Mutating an antibody Fv against a bacterial nucleotidyltransferase

The target is a bacterial nucleotidyltransferase, or possibly one domain of it: MRPETLVRDYRAACDKLAAAMRKKDPSELERAGAIQYFELAFELGWKACKAKAEELGLTEVRSPRAALREAMAQKWIRDETRWLEMLEARNRMAHVYSAEQALEVFGRLADFSRALGQLAQALEGLAETK

The starting Fv, with heavy and light chains each numbered sequentially: VH: DVQLQESGPSLVKPSQTLSLTCSVTGDSITGEYWSWIRKFPGNRLEYMGYVYSPKDKYYNPSLKSRISITRDTSKNQYYLDLNSVTTEDTATYYCANLLDDYWGQGTLVTVSA VL: DIVLTQSPATLSVTPGNSVSLSCRASQSVLIALHWYQQKSHESPRLLIKFAALLESGIPSRFSGSGSGTDFTLSINSVETEDFGMYFCQQAFSQNLTFGGGTKLEIK

All structures and binding outcomes here come from prediction, and none is measured.

The first mutant is light Ile31→Thr, in CDR-L1, where the isoleucine rests against the target's Gln36. Relative to the starting Fv, our initial reference, it is predicted to bind worse. The mutant cannot be placed reliably on the target, so its contacts are unknown. Threonine may be too small and polar for this spot.

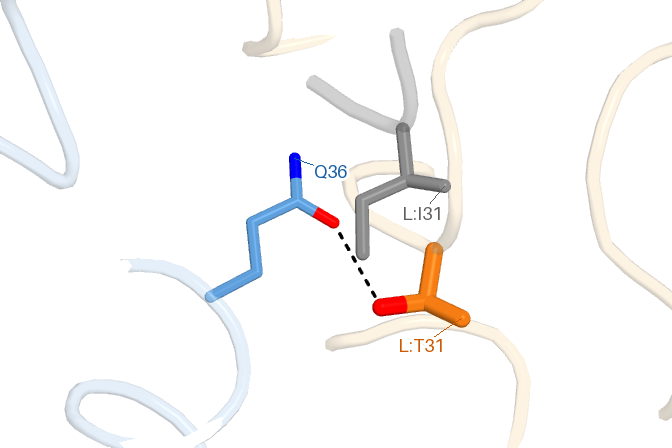
Light Ile31→Thr near Gln36, with the old side chain gray, the new one orange and the target's residues blue. Dashes in these pictures mark polar contacts in a single prediction; the text counts only contacts that most of the models share.

Heavy Leu99→Ala changes a CDR-H3 leucine that lies against the target's Arg90, Asn91 and Ala94. This one is a keeper, predicted to bind far better, and becomes the reference. Alanine still touches Asn91, and its backbone hydrogen-bonds to Arg90. Heavy Glu32 and Tyr33 gain hydrogen bonds to the target's Asn91 and Glu88, and heavy Asp27 gains a salt bridge to its Arg69. Removing bulk likely lets the heavy loops settle closer.

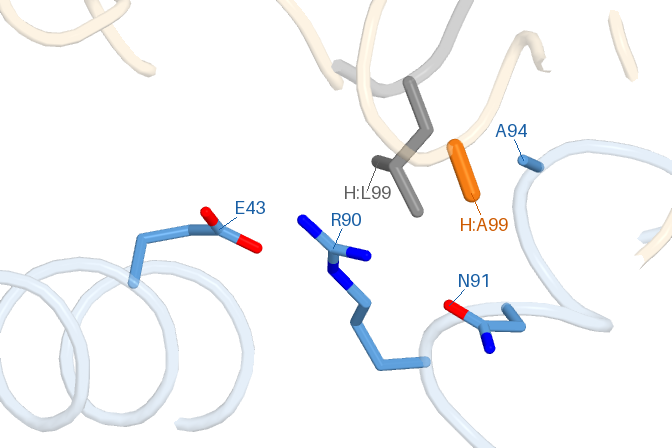
Heavy Leu99→Ala with the target's Glu43, Arg90, Asn91 and Ala94.

Light Leu53→Gly removes a CDR-L2 side chain that touches the target's Gln36 and Glu39. The thing to know is that it weakens the predicted interaction. Glycine makes no lasting contact, and heavy Tyr47 and Leu98 lose hold of the target's His95. The leucine probably helps seat the whole Fv by covering the carbon portions of those polar side chains.

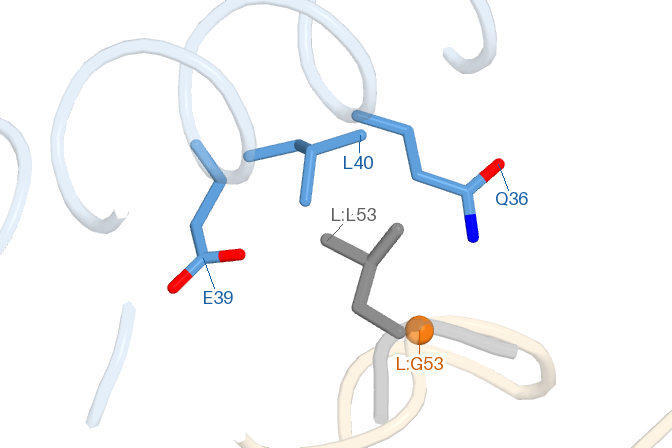
Light Leu53→Gly with the target's Gln36, Glu39 and Leu40.

Next is heavy Asp27→Tyr + heavy Tyr102→His + light Ile31→Tyr. On the target, the aspartate bonds to Ser63 and Arg69, the tyrosine to the Arg62 backbone, and the isoleucine touches Ala32, Gln36 and Tyr97. Under these replacements, the interface is expected to become much weaker. The Fv repositions: heavy Tyr27 hydrogen-bonds to the target's Arg65, light Tyr31 bonds through its backbone to Gln36, and heavy His102 has no steady partner. Lost polar bonds may matter, but no single replacement can be blamed.

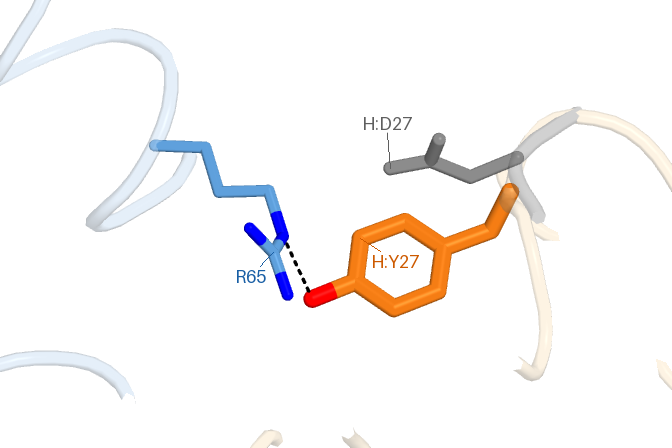
Heavy Asp27→Tyr beside the target's Arg65, with the old binder overlaid on the new pose.

Light Ile31→Met alters that same isoleucine alone, beside the target's Ala32, Gln36 and Tyr97. In the prediction it looks like neither a better nor a worse binder, so the reference stays. With the Fv shifted, methionine touches the target's Gln36, Tyr37 and Leu40 and makes a backbone hydrogen bond to Gln36, while heavy Asp27 loses its bonds. Gains seem to offset losses. Alongside the threonine result, this suggests a preference for a sizeable aliphatic side chain.

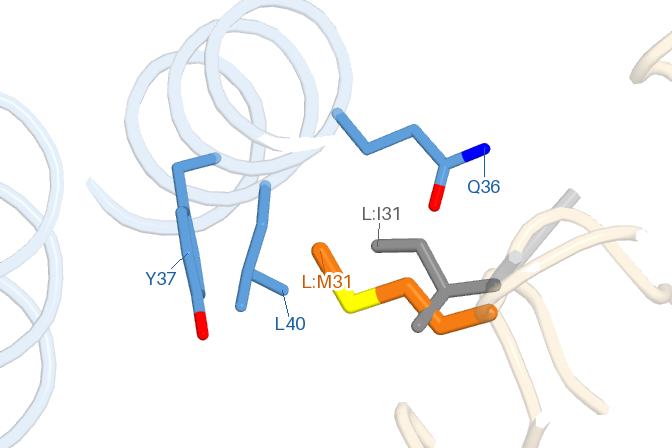
Light Ile31→Met with the target's Gln36, Tyr37 and Leu40, the old binder overlaid on the new pose.

Heavy Asp100→Glu lengthens a CDR-H3 acid that touches the target's Pro64 and forms a salt bridge with its Arg90. Relative to the reference, it is expected to bind worse. Both contacts survive, but heavy Asp27, Gly31 and Glu32 lose bonds to the target's Arg69, Arg65 and Asn91. The extra methylene may hold neighboring CDR-H1 slightly out of place.

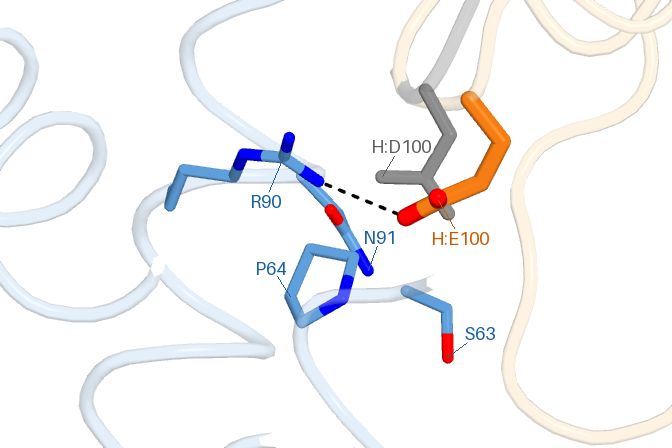
Heavy Asp100→Glu with the target's Ser63, Pro64, Arg90 and Asn91.

Then comes heavy Tyr33→Arg + heavy Asp100→Gly + light Leu53→Tyr. On the target, the tyrosine bonds to Glu88 and lies against Asn91, Arg92 and His95, the aspartate meets Pro64 and Arg90, and the leucine meets Gln36 and Glu39. This variant is one to drop, with weaker predicted binding. In an altered pose, heavy Arg33 holds only the target's Arg92, heavy Gly100 holds nothing steadily, and light Tyr53 reaches Asp9, Leu40 and Leu44. Losing both the aromatic contacts and the salt bridge plausibly outweighs that new packing.

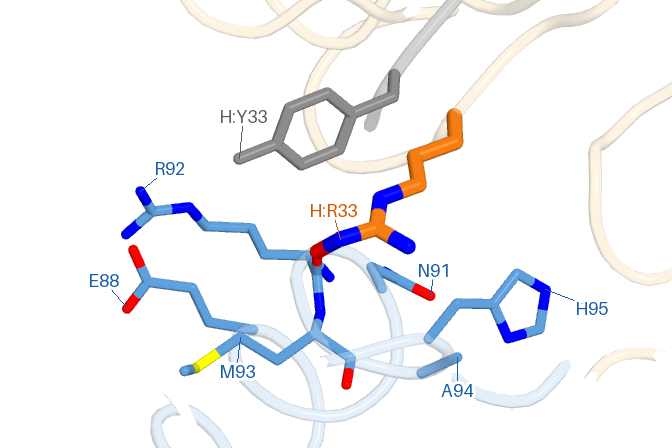
Heavy Tyr33→Arg amid the target's Glu88, Asn91, Arg92 and His95.

Heavy Asp100→Glu + light Leu30→Gln + light Leu96→Val changes the partner of the target's Pro64 and Arg90, a leucine on its Glu28 and Tyr97, and another on its His95, respectively. What matters here is that the predicted interaction weakens greatly. The Fv moves, and although the salt bridge persists, light Gln30 now meets the target's Gln36 and light Val96 only grazes Ala94 and His95. The glutamate alone costs less, so the light replacements likely add damage, in unknown shares.

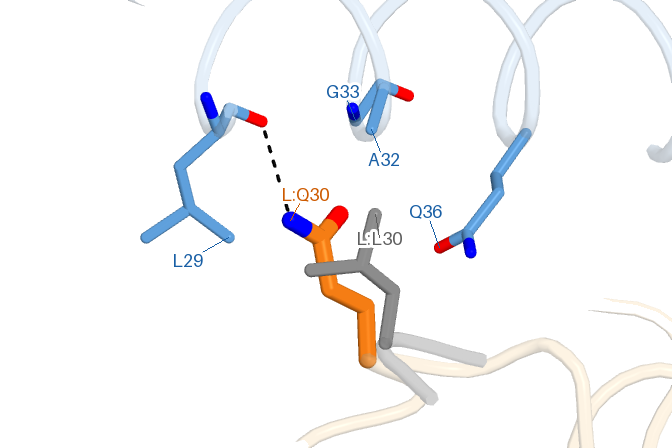
Light Leu30→Gln with the target's Leu29, Ala32, Gly33 and Gln36, the old binder overlaid on the new pose.

Heavy Tyr52→Arg replaces a CDR-H2 tyrosine that touches and hydrogen-bonds to the target's Glu88. The modelled interface becomes neither stronger nor weaker, and the reference stands. Arginine forms a salt bridge with the same glutamate, apparently an even trade between two suitable partners for a carboxylate.

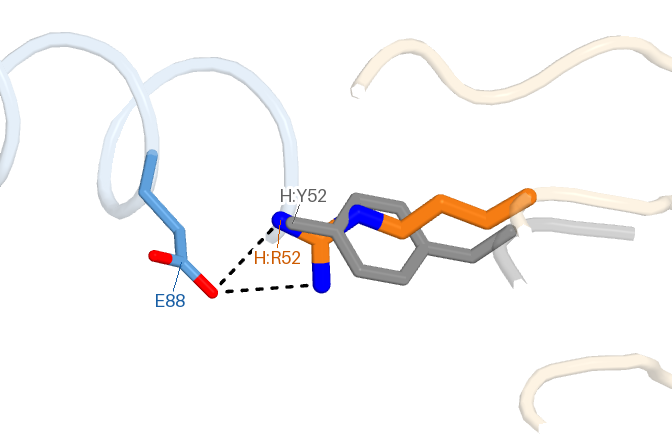
Heavy Tyr52→Arg beside the target's Glu88.

Heavy Asp100→Val puts a nonpolar residue where the aspartate meets the target's Pro64 and Arg90. By prediction, it looks like a far worse binder than the reference. Valine finds no stable contact, the Fv shifts, and heavy Asp27 and Gly31 lose their bonds. The missing charge is the likely cause, since valine cannot pair with arginine.

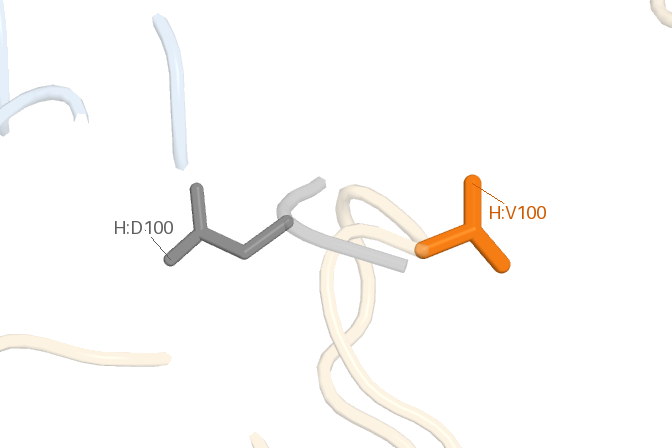
Heavy Asp100→Val, with the old binder overlaid on the new pose and no target residue near enough to draw.

In heavy Thr30→Ile + heavy Asp101→Ala + light Ala32→Gly, the threonine only brushes the target's Arg65, the aspartate has no steady partner, and the alanine touches its Tyr97. Relative to the reference, this mutant is predicted to bind better, and all three replacements carry forward. Light Gly32 just grazes the target's Gln36, and the other two make no lasting contact. The Fv reseats, giving up the bonds of heavy Asp27 and Gly31. In return, heavy Tyr50 meets the target's Val96, and the heavy Leu98 and light Val29 backbones bond to His95 and Gln36. The benefit seems indirect and cannot be assigned to one replacement.

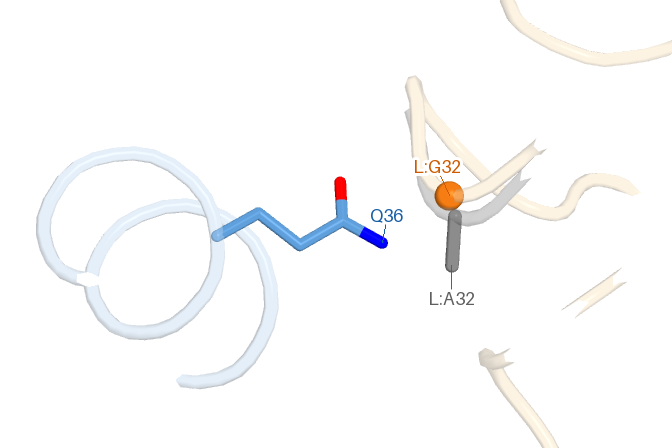
Light Ala32→Gly near the target's Gln36, with the old binder overlaid on the new pose.

Light Gln94→Leu changes a CDR-L3 residue that touches the target's Val96 and shares a backbone-to-backbone hydrogen bond with its Tyr97. It is a drop, predicted to bind far worse. Leucine keeps the Val96 contact, but the hydrogen bond disappears, as does the hold of heavy Leu98 on the target's His95. Leucine has the same backbone groups, so its branched, nonpolar side chain presumably disturbs how the loop sits.

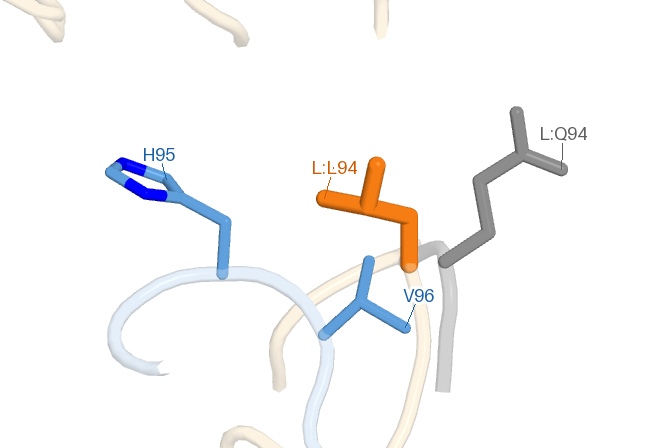
Light Gln94→Leu with the target's His95 and Val96.

Next is heavy Ala99→Asp + light Phe50→His + light Ser93→Met. On the target, the alanine meets Arg90 and Asn91, the phenylalanine covers Glu39, Leu40 and Glu43, and the serine brushes Tyr97. The upshot is a much weaker predicted interaction. Heavy Asp99 adds a hydrogen bond to the target's His95, but light His50 loses Glu43 and light Met93 makes no steady contact. Heavy Glu32 and Tyr33 also lose the bonds they gained with alanine at heavy 99. That hints at renewed crowding, though the three effects cannot be separated.

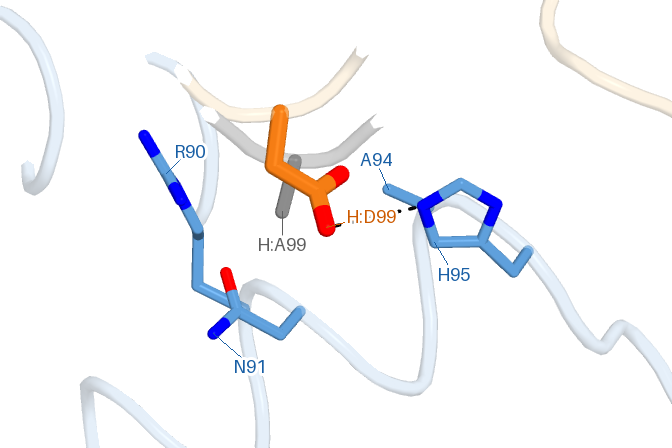
Heavy Ala99→Asp with the target's Arg90, Asn91, Ala94 and His95.

Light Ser93→Ile enlarges that CDR-L3 serine, which is only in glancing contact with the target's Tyr97. Under this replacement, the interface is expected to become stronger, making it the new reference. Isoleucine nestles against the target's Glu28, Ala32 and Tyr97, and its backbone hydrogen-bonds to Tyr97. Heavy Tyr47 and light Leu96 also pick up the target's Val96, though heavy Tyr50 lets go of it. Isoleucine probably fills space that serine leaves open. Methionine makes no such contacts in the previous mutant, so the branched shape may matter.

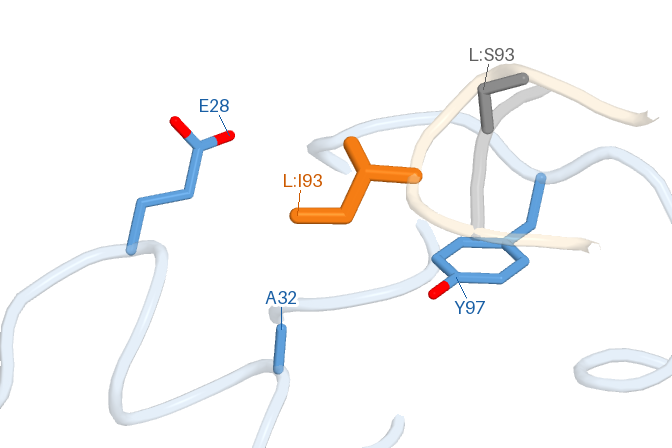
Light Ser93→Ile with the target's Glu28, Ala32 and Tyr97.

Heavy Tyr50→Trp + heavy Tyr58→Phe + light Phe50→Tyr exchanges three aromatics. The first touches the target's His95, the second its Val96, and the third its Glu39, Leu40 and Glu43. This variant looks like a worse binder in the prediction. Heavy Trp50 and light Tyr50 add hydrogen bonds to the target's His95 backbone and Glu39, but heavy Phe58 loses Val96, heavy Tyr52 leaves Glu88, and heavy Asp56 loses its salt bridge to Arg92. The new bonds apparently fail to make up for a loosened CDR-H2.

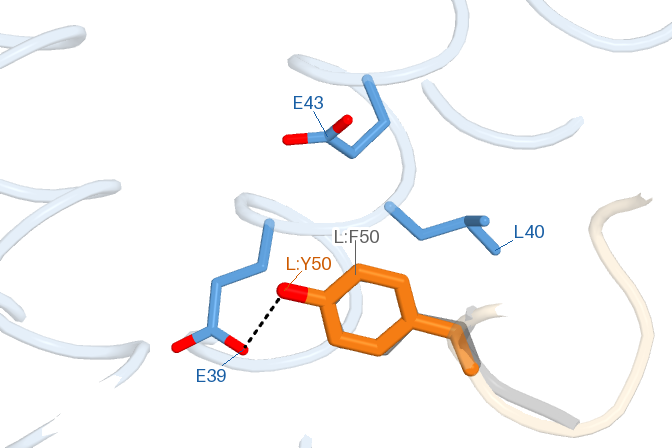
Light Phe50→Tyr with the target's Glu39, Leu40 and Glu43.

Heavy Gly31→Asn adds a side chain to a CDR-H1 residue that only skims the target's Glu88. Relative to the reference, it is predicted to bind about the same and is not kept. Asparagine merely brushes the target's Arg65, and heavy Tyr52 slips off Glu88. The position seems too peripheral in this pose to matter much.

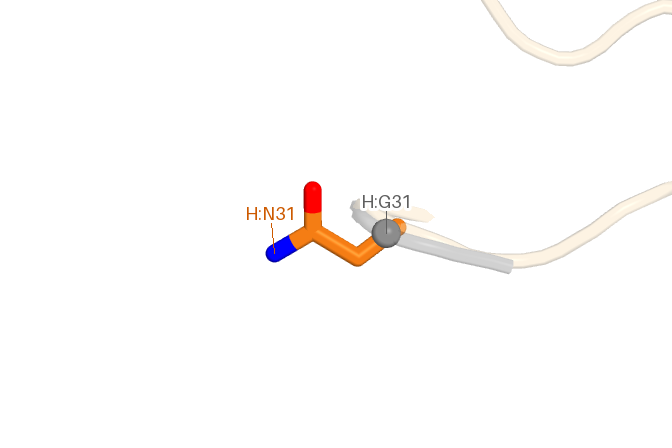
Heavy Gly31→Asn, with no target residue near enough to draw.

Heavy Asp100→Gly, now alone, removes the acid paired with the target's Arg90. This is a drop, with far weaker predicted binding. Glycine makes no lasting contact, and light Ile31 and Leu96 lose the target's Leu40 and Val96. Together with the valine and glutamate results, this suggests that both the charge and the short reach of aspartate matter.

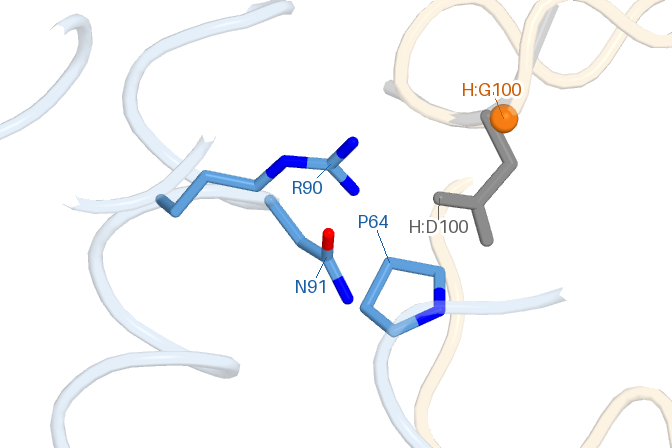
Heavy Asp100→Gly with the target's Pro64, Arg90 and Asn91.

The best design overall carries heavy Thr30→Ile + heavy Leu99→Ala + heavy Asp101→Ala + light Ala32→Gly + light Ser93→Ile. It is predicted to bind far better than the start, with a confidently modelled interface: VH: DVQLQESGPSLVKPSQTLSLTCSVTGDSIIGEYWSWIRKFPGNRLEYMGYVYSPKDKYYNPSLKSRISITRDTSKNQYYLDLNSVTTEDTATYYCANLADAYWGQGTLVTVSA VL: DIVLTQSPATLSVTPGNSVSLSCRASQSVLIGLHWYQQKSHESPRLLIKFAALLESGIPSRFSGSGSGTDFTLSINSVETEDFGMYFCQQAFIQNLTFGGGTKLEIK

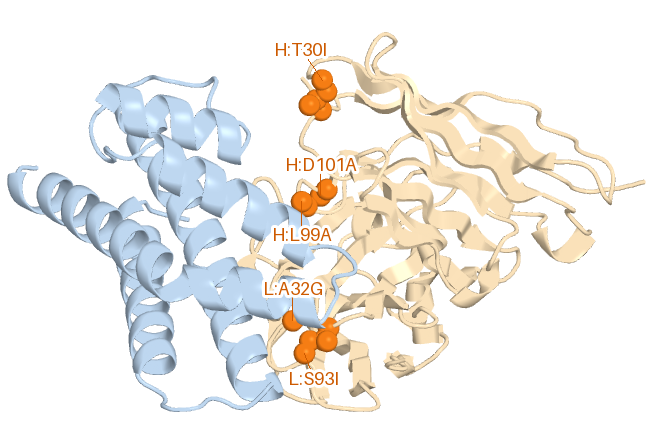
The final complex, with the target pale blue, the binder pale orange and side chains that differ from the start as orange spheres.

Against this target, the predictions favor a close fit along its Arg90 to Tyr97 stretch. That means a small alanine at heavy 99 and an aspartate at heavy 100 to pair with Arg90. In CDR-L3, they favor isoleucine at light 93 against the target's Glu28, Ala32 and Tyr97, and glutamine at light 94, which preserves the backbone bond to Tyr97. Heavy Tyr33, Tyr50 and Tyr58 and light Leu96 cover the target's Asn91, Arg92, His95 and Val96, though the case for keeping them rests on combined mutants. At heavy 52, either tyrosine or arginine suits the target's Glu88.

Along the target's Gln36 to Leu44 helix, the predictions favor substantial nonpolar side chains: isoleucine or methionine at light 31, leucine at light 53 and, less certainly, phenylalanine at light 50. They argue against bulk at heavy 99, a longer or uncharged residue at heavy 100, leucine at light 94, and shrinking light 31 or 53.